User: How can a helical binder grip a site that offers so little greasy surface? This patch of NAD(P)H-nitrite reductase from Halanaerobiales is mostly loops and strands, with a few hydrophobic side chains among acids, amides and backbone groups that water can solvate well.

Target: MKNNLCPQCDNLGRDINYTTVDSLVEKEIEGKKYSVCLTENCEVVYFNNLAIYETTDLRVQVWFKEDSTEDSPICYCSKLTRKEIKQAVAKGYNTVEEIREYTTKKLTGHCLTENPLGECCHQALQEEIAKQQ

Starting minibinder: SAERERELRKAKLQMRYVIKQAGFSEKEPEIRRDLEAYERTVEEIARLPDYAELIRKYEQAMILRVKAKAAQ

Co-folded model of the target and the binder:
Amino acid sequence: MKNNLCPQCDNLGRDINYTTVDSLVEKEIEGKKYSVCLTENCEVVYFNNLAIYETTDLRVQVWFKEDSTEDSPICYCSKLTRKEIKQAVAKGYNTVEEIREYTTKKLTGHCLTENPLGECCHQALQEEIAKQQ
Amino acid sequence: SAERERELRKAKLQMRYVIKQAGFSEKEPEIRRDLEAYERTVEEIARLPDYAELIRKYEQAMILRVKAKAAQ
Repeated sequence: MKNNLCPQCDNLGRDINYTTVDSLVEKEIEGKKYSVCLTENCEVVYFNNLAIYETTDLRVQVWFKEDSTEDSPICYCSKLTRKEIKQAVAKGYNTVEEIREYTTKKLTGHCLTENPLGECCHQALQEEIAKQQ
Repeated sequence: SAERERELRKAKLQMRYVIKQAGFSEKEPEIRRDLEAYERTVEEIARLPDYAELIRKYEQAMILRVKAKAAQ
């Protein structure tokens, strides 16, 4: 069994789709198998035997990392940002559906290549809404 | 510079990861000596004007040596 511990923080990483890494890292990537570090207070994002990519190596901010700002997307395919969610919550909207209606930001289905985890943003949106309340 | 320090740090982290993935331990005296020598070498390379390319080349060569050692 392969041990996918982050080289910086030693927390267990998670397998990540090659296409996601290749789409989001601003450099030509090396190798095929990558892991993602999920630790908020850790600058490492993607890693394998050949390369380590940190938050500053990506073309987008990584919403769950400590160095992300309020301009970070939470839903990357619609470009719905932390700031826009904060503004919507301040007006009393508190569900994903209400916030998409208020911001006019709807899914486009490009999560594999635009989201840093290659996943649907619904859970990330729910968690961000909860933080803003 | 901050970029030089970041590239140096990444090179050190990369080798520690590769050693662990190959099944070696940094607690073994031979492994620790090799890691220290690697780190001293990347520190010297980091002082050169084209350090980013040179660090990458050296790192890749040393990763291959670790993989070869693991295959023995």

Advisor: It has to make up for the water it displaces with well-placed polar partners and close packing. This 72-residue binder lays helix 1 across the site, while helix 3 reaches target E30. Everything said here about structures and binding comes from computational prediction, not measurement. Each variant is compared with the template, the best design so far.

User: What does Y17V do in the binder?

Advisor: It is predicted to impair binding. Y17, on helix 1, rests against target P7, F47, N48 and N49. With valine the binder has no reliable placement, perhaps because so short a side chain cannot span that patch.

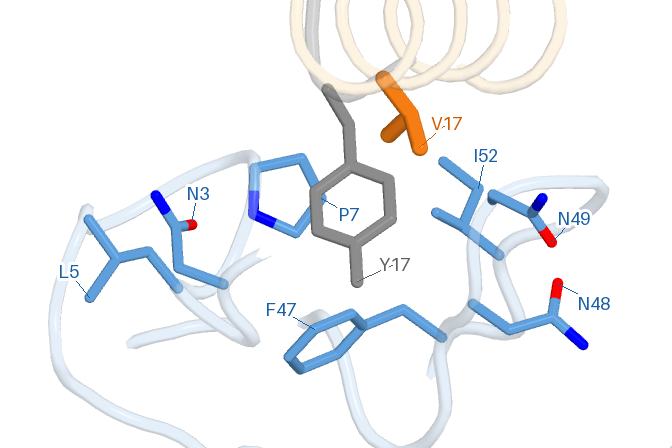
Y17V near target P7, F47, N48 and N49, with the old side chain gray, the new one orange and target residues blue. Only one of the repeated predictions is pictured each time, with dashes for its possible hydrogen bonds; the description keeps to bonds found in a majority of the models.

User: And Q60R?

Advisor: Predicted affinity rises, and this variant becomes the template. On helix 3, the hydrogen bond from Q60 to target E30 gives way to a salt bridge from R60. The partner stays the same, so the added charge attraction probably accounts for the gain.

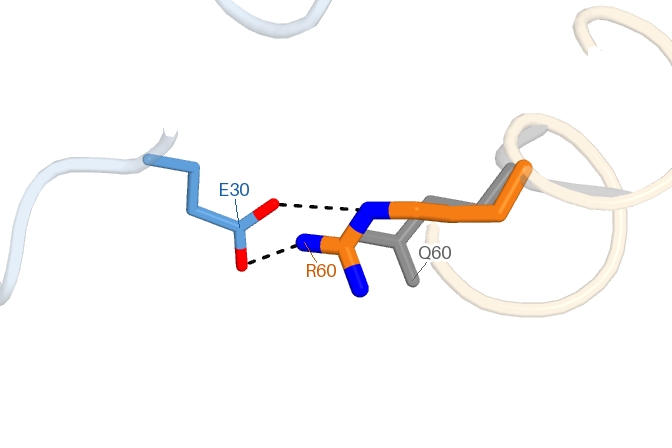
Q60R beside target E30.

User: How does Q14V fare?

Advisor: The calculation strongly disfavors it. Q14, on helix 1, hydrogen-bonds to the backbone of target N48, N49, A51 and I52 while nestling against L50, A51 and I52. A glutamine amide can both donate and accept hydrogen bonds, and valine's side chain does neither, which may be why no dependable complex emerges.

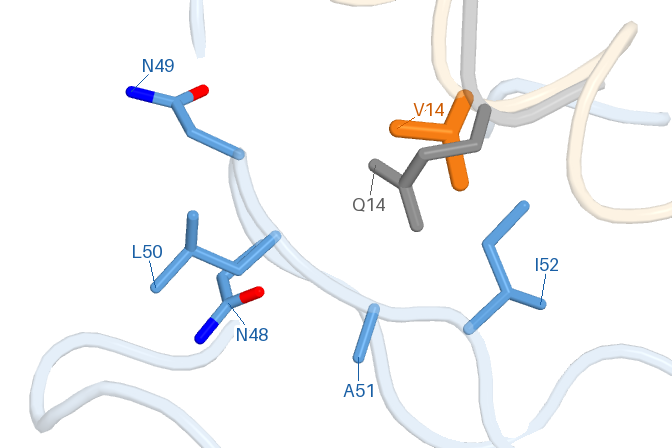
Q14V with the target stretch from N48 to I52.

User: What about Y17L?

Advisor: Predicted binding is greatly reduced. Tyrosine's contacts with target P7, F47, N48 and N49 give way to an uncertain docking. Leucine is hydrophobic and longer than valine, but it lacks a broad, flat face, suggesting that greasiness alone is insufficient here.

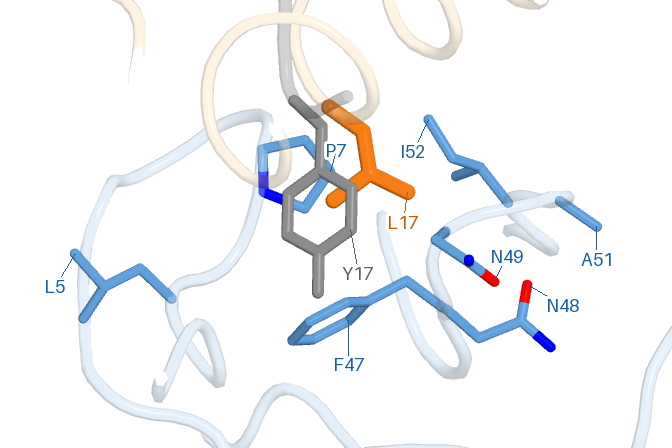
Y17L among target P7, F47, N48 and N49.

User: And Y17Q?

Advisor: Predicted affinity falls steeply. Glutamine could in principle pair with target N48 or N49, yet the binder is no longer placed with confidence. A flexible amide seems a poor substitute for a ring lying against target P7 and F47.

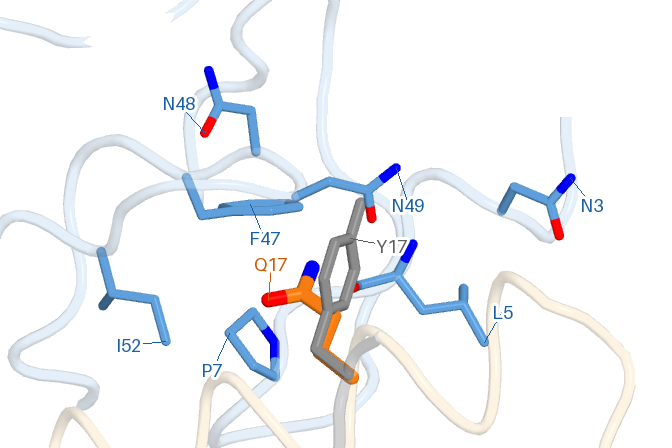
Y17Q laid onto the template's pose, near target P7, F47, N48 and N49.

User: What happens with L13I?

Advisor: The modelled interface deteriorates badly. L13, on helix 1, sits against target P7 and Q8, and the variant has no trustworthy binding mode. Isoleucine has the same atoms but branches next to the backbone, so its shape or its lower helix propensity could be responsible.

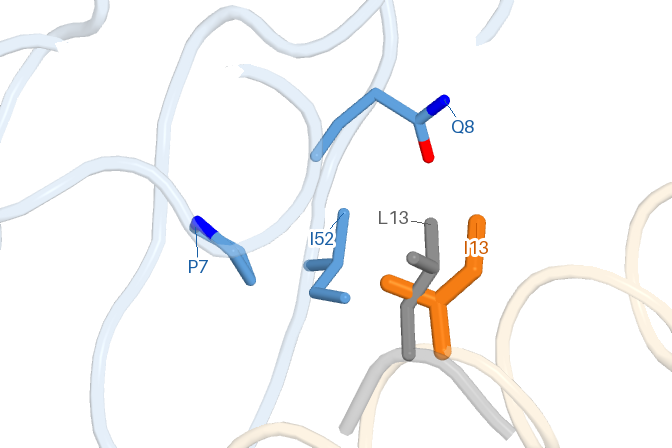
L13I beside target P7, Q8 and I52.

User: How about E7L/K20E/R56K together?

Advisor: The combination is predicted to impair binding severely. In the template, binder E7 and K20 on helix 1 form salt bridges with target K27 and D10 respectively, while R56 on helix 3 only grazes target E30. The variant's placement is unresolved. Leucine cannot keep the first bridge, and glutamate would put like charges together at the second, but no single replacement can be blamed.

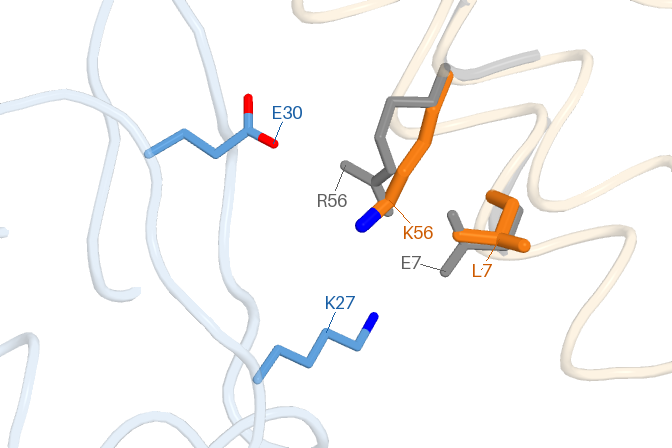
R56K and E7L laid onto the template's pose, with target K27 and E30.

User: What does K10H give?

Advisor: A large fall in predicted affinity. K10, on helix 1, hydrogen-bonds to the target's I52 backbone, lies along E54 and pairs with D57, despite the like charge of target K27 nearby. Histidine is shorter and mostly neutral, so it probably cannot do all those jobs, and the prediction settles on no convincing complex.

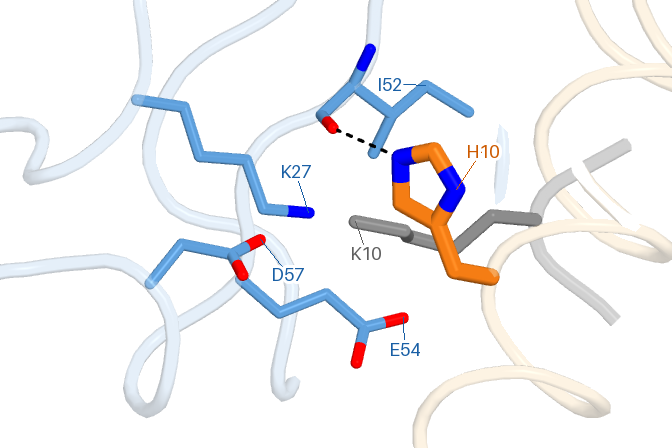
K10H amid target K27, I52, E54 and D57.

User: And Q21Y?

Advisor: It is heavily disfavored by the calculation. In the template, Q21 on helix 1 hydrogen-bonds to the backbone of target N3. Tyrosine leaves the docking in doubt, possibly because its rigid ring cannot put a polar group in the same spot.

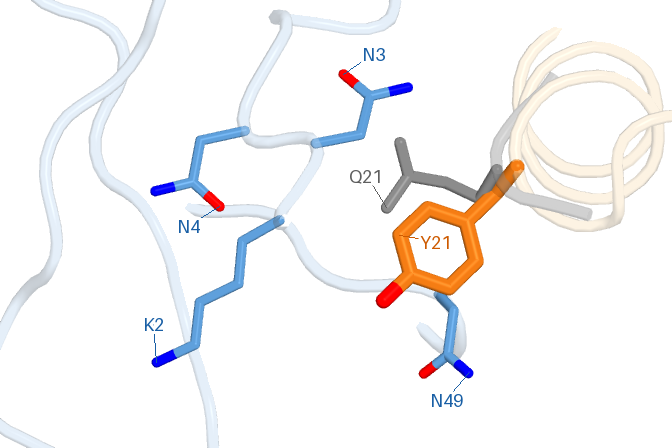
Q21Y near target K2, N3, N4 and N49.

User: What is the effect of R9Y?

Advisor: Predicted binding is sharply reduced. R9, on helix 1, bridges two target acids, E43 and E54, whereas the tyrosine variant cannot be reliably positioned. A neutral ring presumably offers too little to this acidic patch.

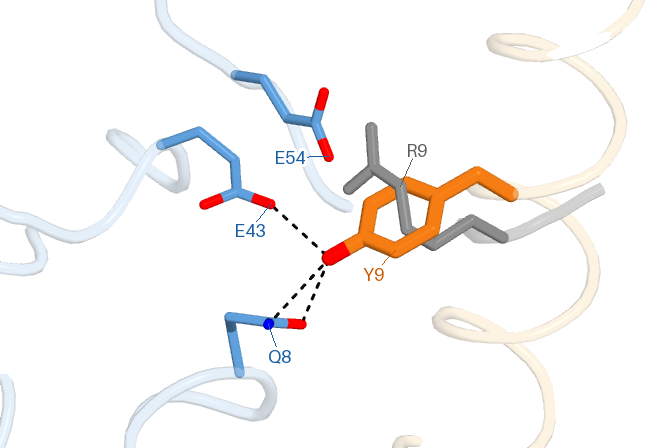
R9Y with target Q8, E43 and E54.

User: How does Y17F compare?

Advisor: Predicted affinity falls. Phenylalanine keeps the contacts with target P7, F47, N48 and N49, and unlike valine, leucine or glutamine it preserves a credible complex. That suggests the ring supports the fit and the hydroxyl adds something further, though the contacts do not show what.

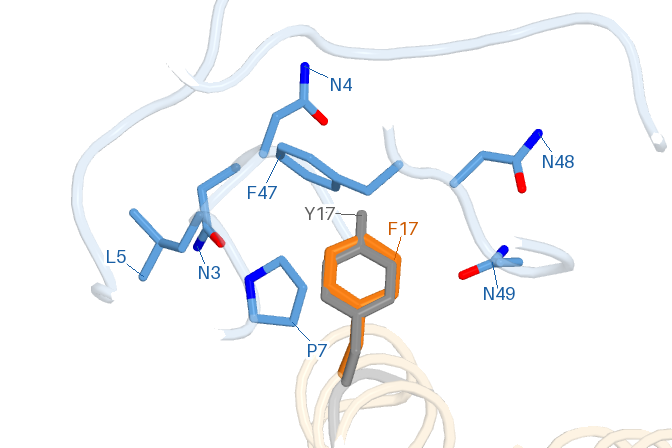
Y17F beside target P7, F47, N48 and N49.

User: What about E59F?

Advisor: The calculation disfavors it. E59, on helix 3, just brushes target L50. Phenylalanine settles against that leucine, and binder R56 gains a hydrogen bond to the L50 backbone. These added contacts leave the decline unexplained.

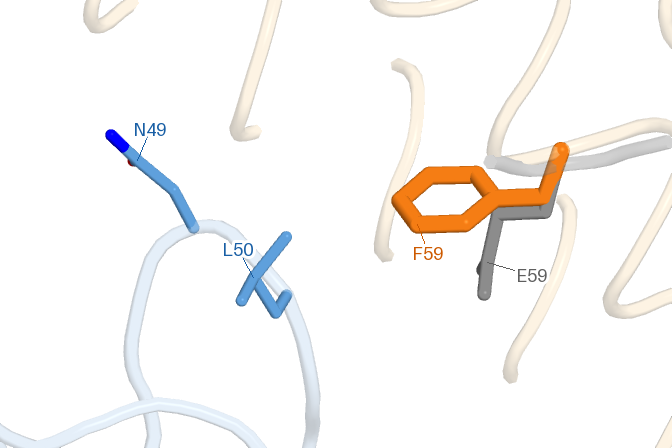
E59F next to target N49 and L50.

User: And E59K?

Advisor: The modelled interface improves greatly, so the template now carries E59K/Q60R. Where glutamate made only a glancing contact, K59 hydrogen-bonds to the backbone of target L50. Packing also appears between binder L13 and target I52, binder R56 and target E30, and binder I63 and target L50. Lysine can donate to a backbone carbonyl, which a charged glutamate cannot, and reversing the charge near target E30 may help too.

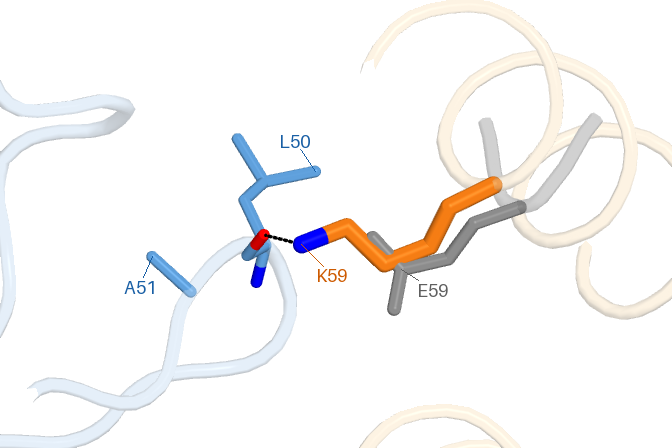
E59K beside target L50 and A51.

User: What does K59R do?

Advisor: It is predicted to impair binding, and K59 stays. Arginine forms a salt bridge with target E30 in place of the hydrogen bond to the L50 backbone, while binder Q21 regains its bond to the target's N3 backbone. Since both side chains are positive, lysine's advantage seems to lie in which partner it reaches.

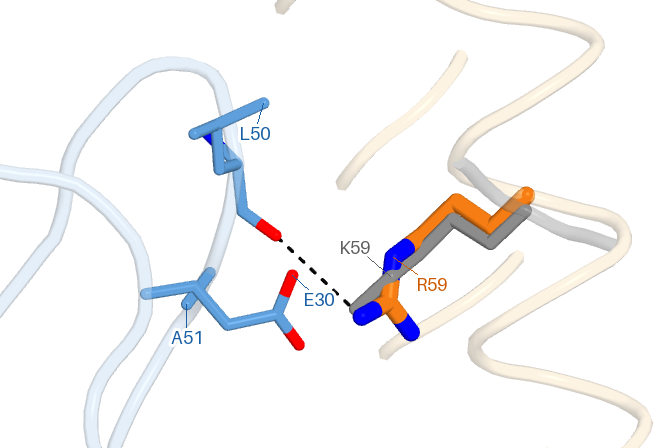
K59R with target E30, L50 and A51.

User: How does L13I/Y17L/V18T fare?

Advisor: Predicted affinity falls a long way. In the template, binder L13 meets target P7, Q8 and I52, binder Y17 covers target P7, F47, N48 and N49, and binder V18 touches target N49. Altering all three on helix 1 leaves no well-defined complex. L13I and Y17L are each strongly disfavored alone on an earlier template, so the part played by V18T is unknown.

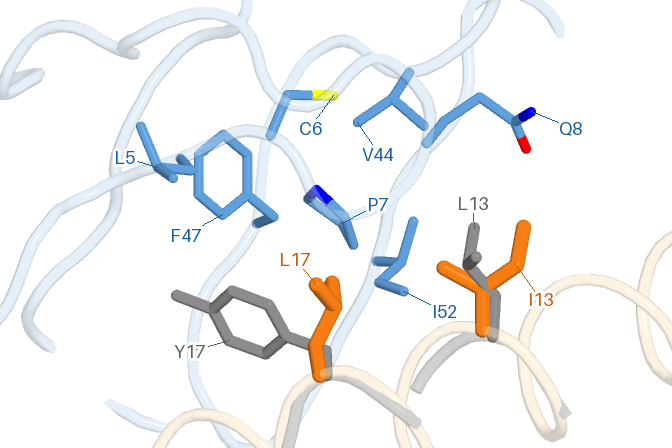
Y17L and L13I laid onto the template's pose, near target P7, Q8, F47 and I52.

User: And L54A/R60K/K67L?

Advisor: Predicted binding is improved, and all three helix 3 replacements enter the template. R60, which by this stage leans on target L50, becomes a lysine that forms a salt bridge with target E30. Binder position 54 has no persistent target contact before or after, and position 67 goes from none to a light touch on target N49. Binder Y17 loses its packing with target N49, as does binder R56 with target E30. The new bridge may contribute, but no variant isolates it.

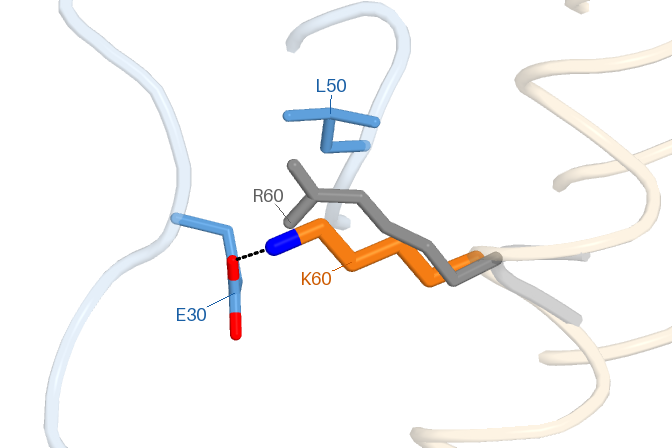
R60K near target E30 and L50.

User: Which design comes out best overall?

Advisor: The one carrying L54A/E59K/Q60K/K67L relative to the start. Its predicted binding is greatly improved, and its interface is modelled with confidence.

Final sequence: SAERERELRKAKLQMRYVIKQAGFSEKEPEIRRDLEAYERTVEEIARLPDYAEAIRKYKKAMILRVLAKAAQ

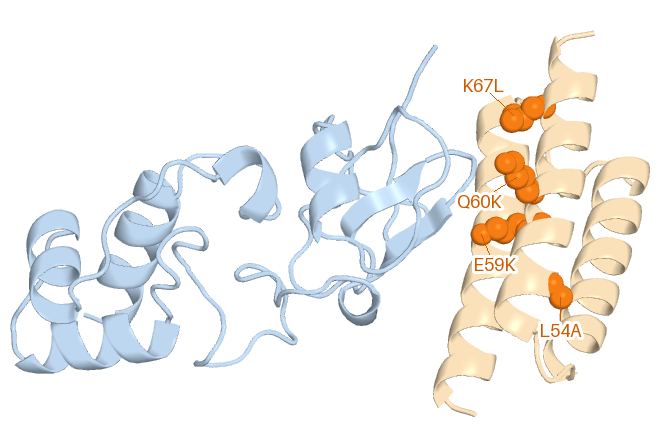
The whole final complex, with the target pale blue, the binder pale orange and the side chains that differ from the start as orange spheres.

User: So what does this target want from a binder?

Advisor: The predictions favor a closely fitted core on helix 1: glutamine at 14 to hydrogen-bond with the target backbone from N48 to I52, leucine at 13 against target P7, Q8 and I52, and tyrosine at 17 over target P7 and F47. Around it they favor long, positive side chains, R9 for target E43 and E54 and K10 for target D57, along with glutamine at 21 for the target's N3 backbone. Binder R6, E7 and K20 add salt bridges, though none is tested alone.

On helix 3, the calculation prefers lysine at 59, reaching the target's L50 backbone, and a positive residue at 60 near target E30. It disfavors beta-branched replacements at 13, 14 and 17, every tested substitute for Y17, the rings tried at 9, 10, 21 and 59, and arginine at 59. Even replacements that look conservative can reduce predicted binding here, apparently because reach and shape matter alongside charge.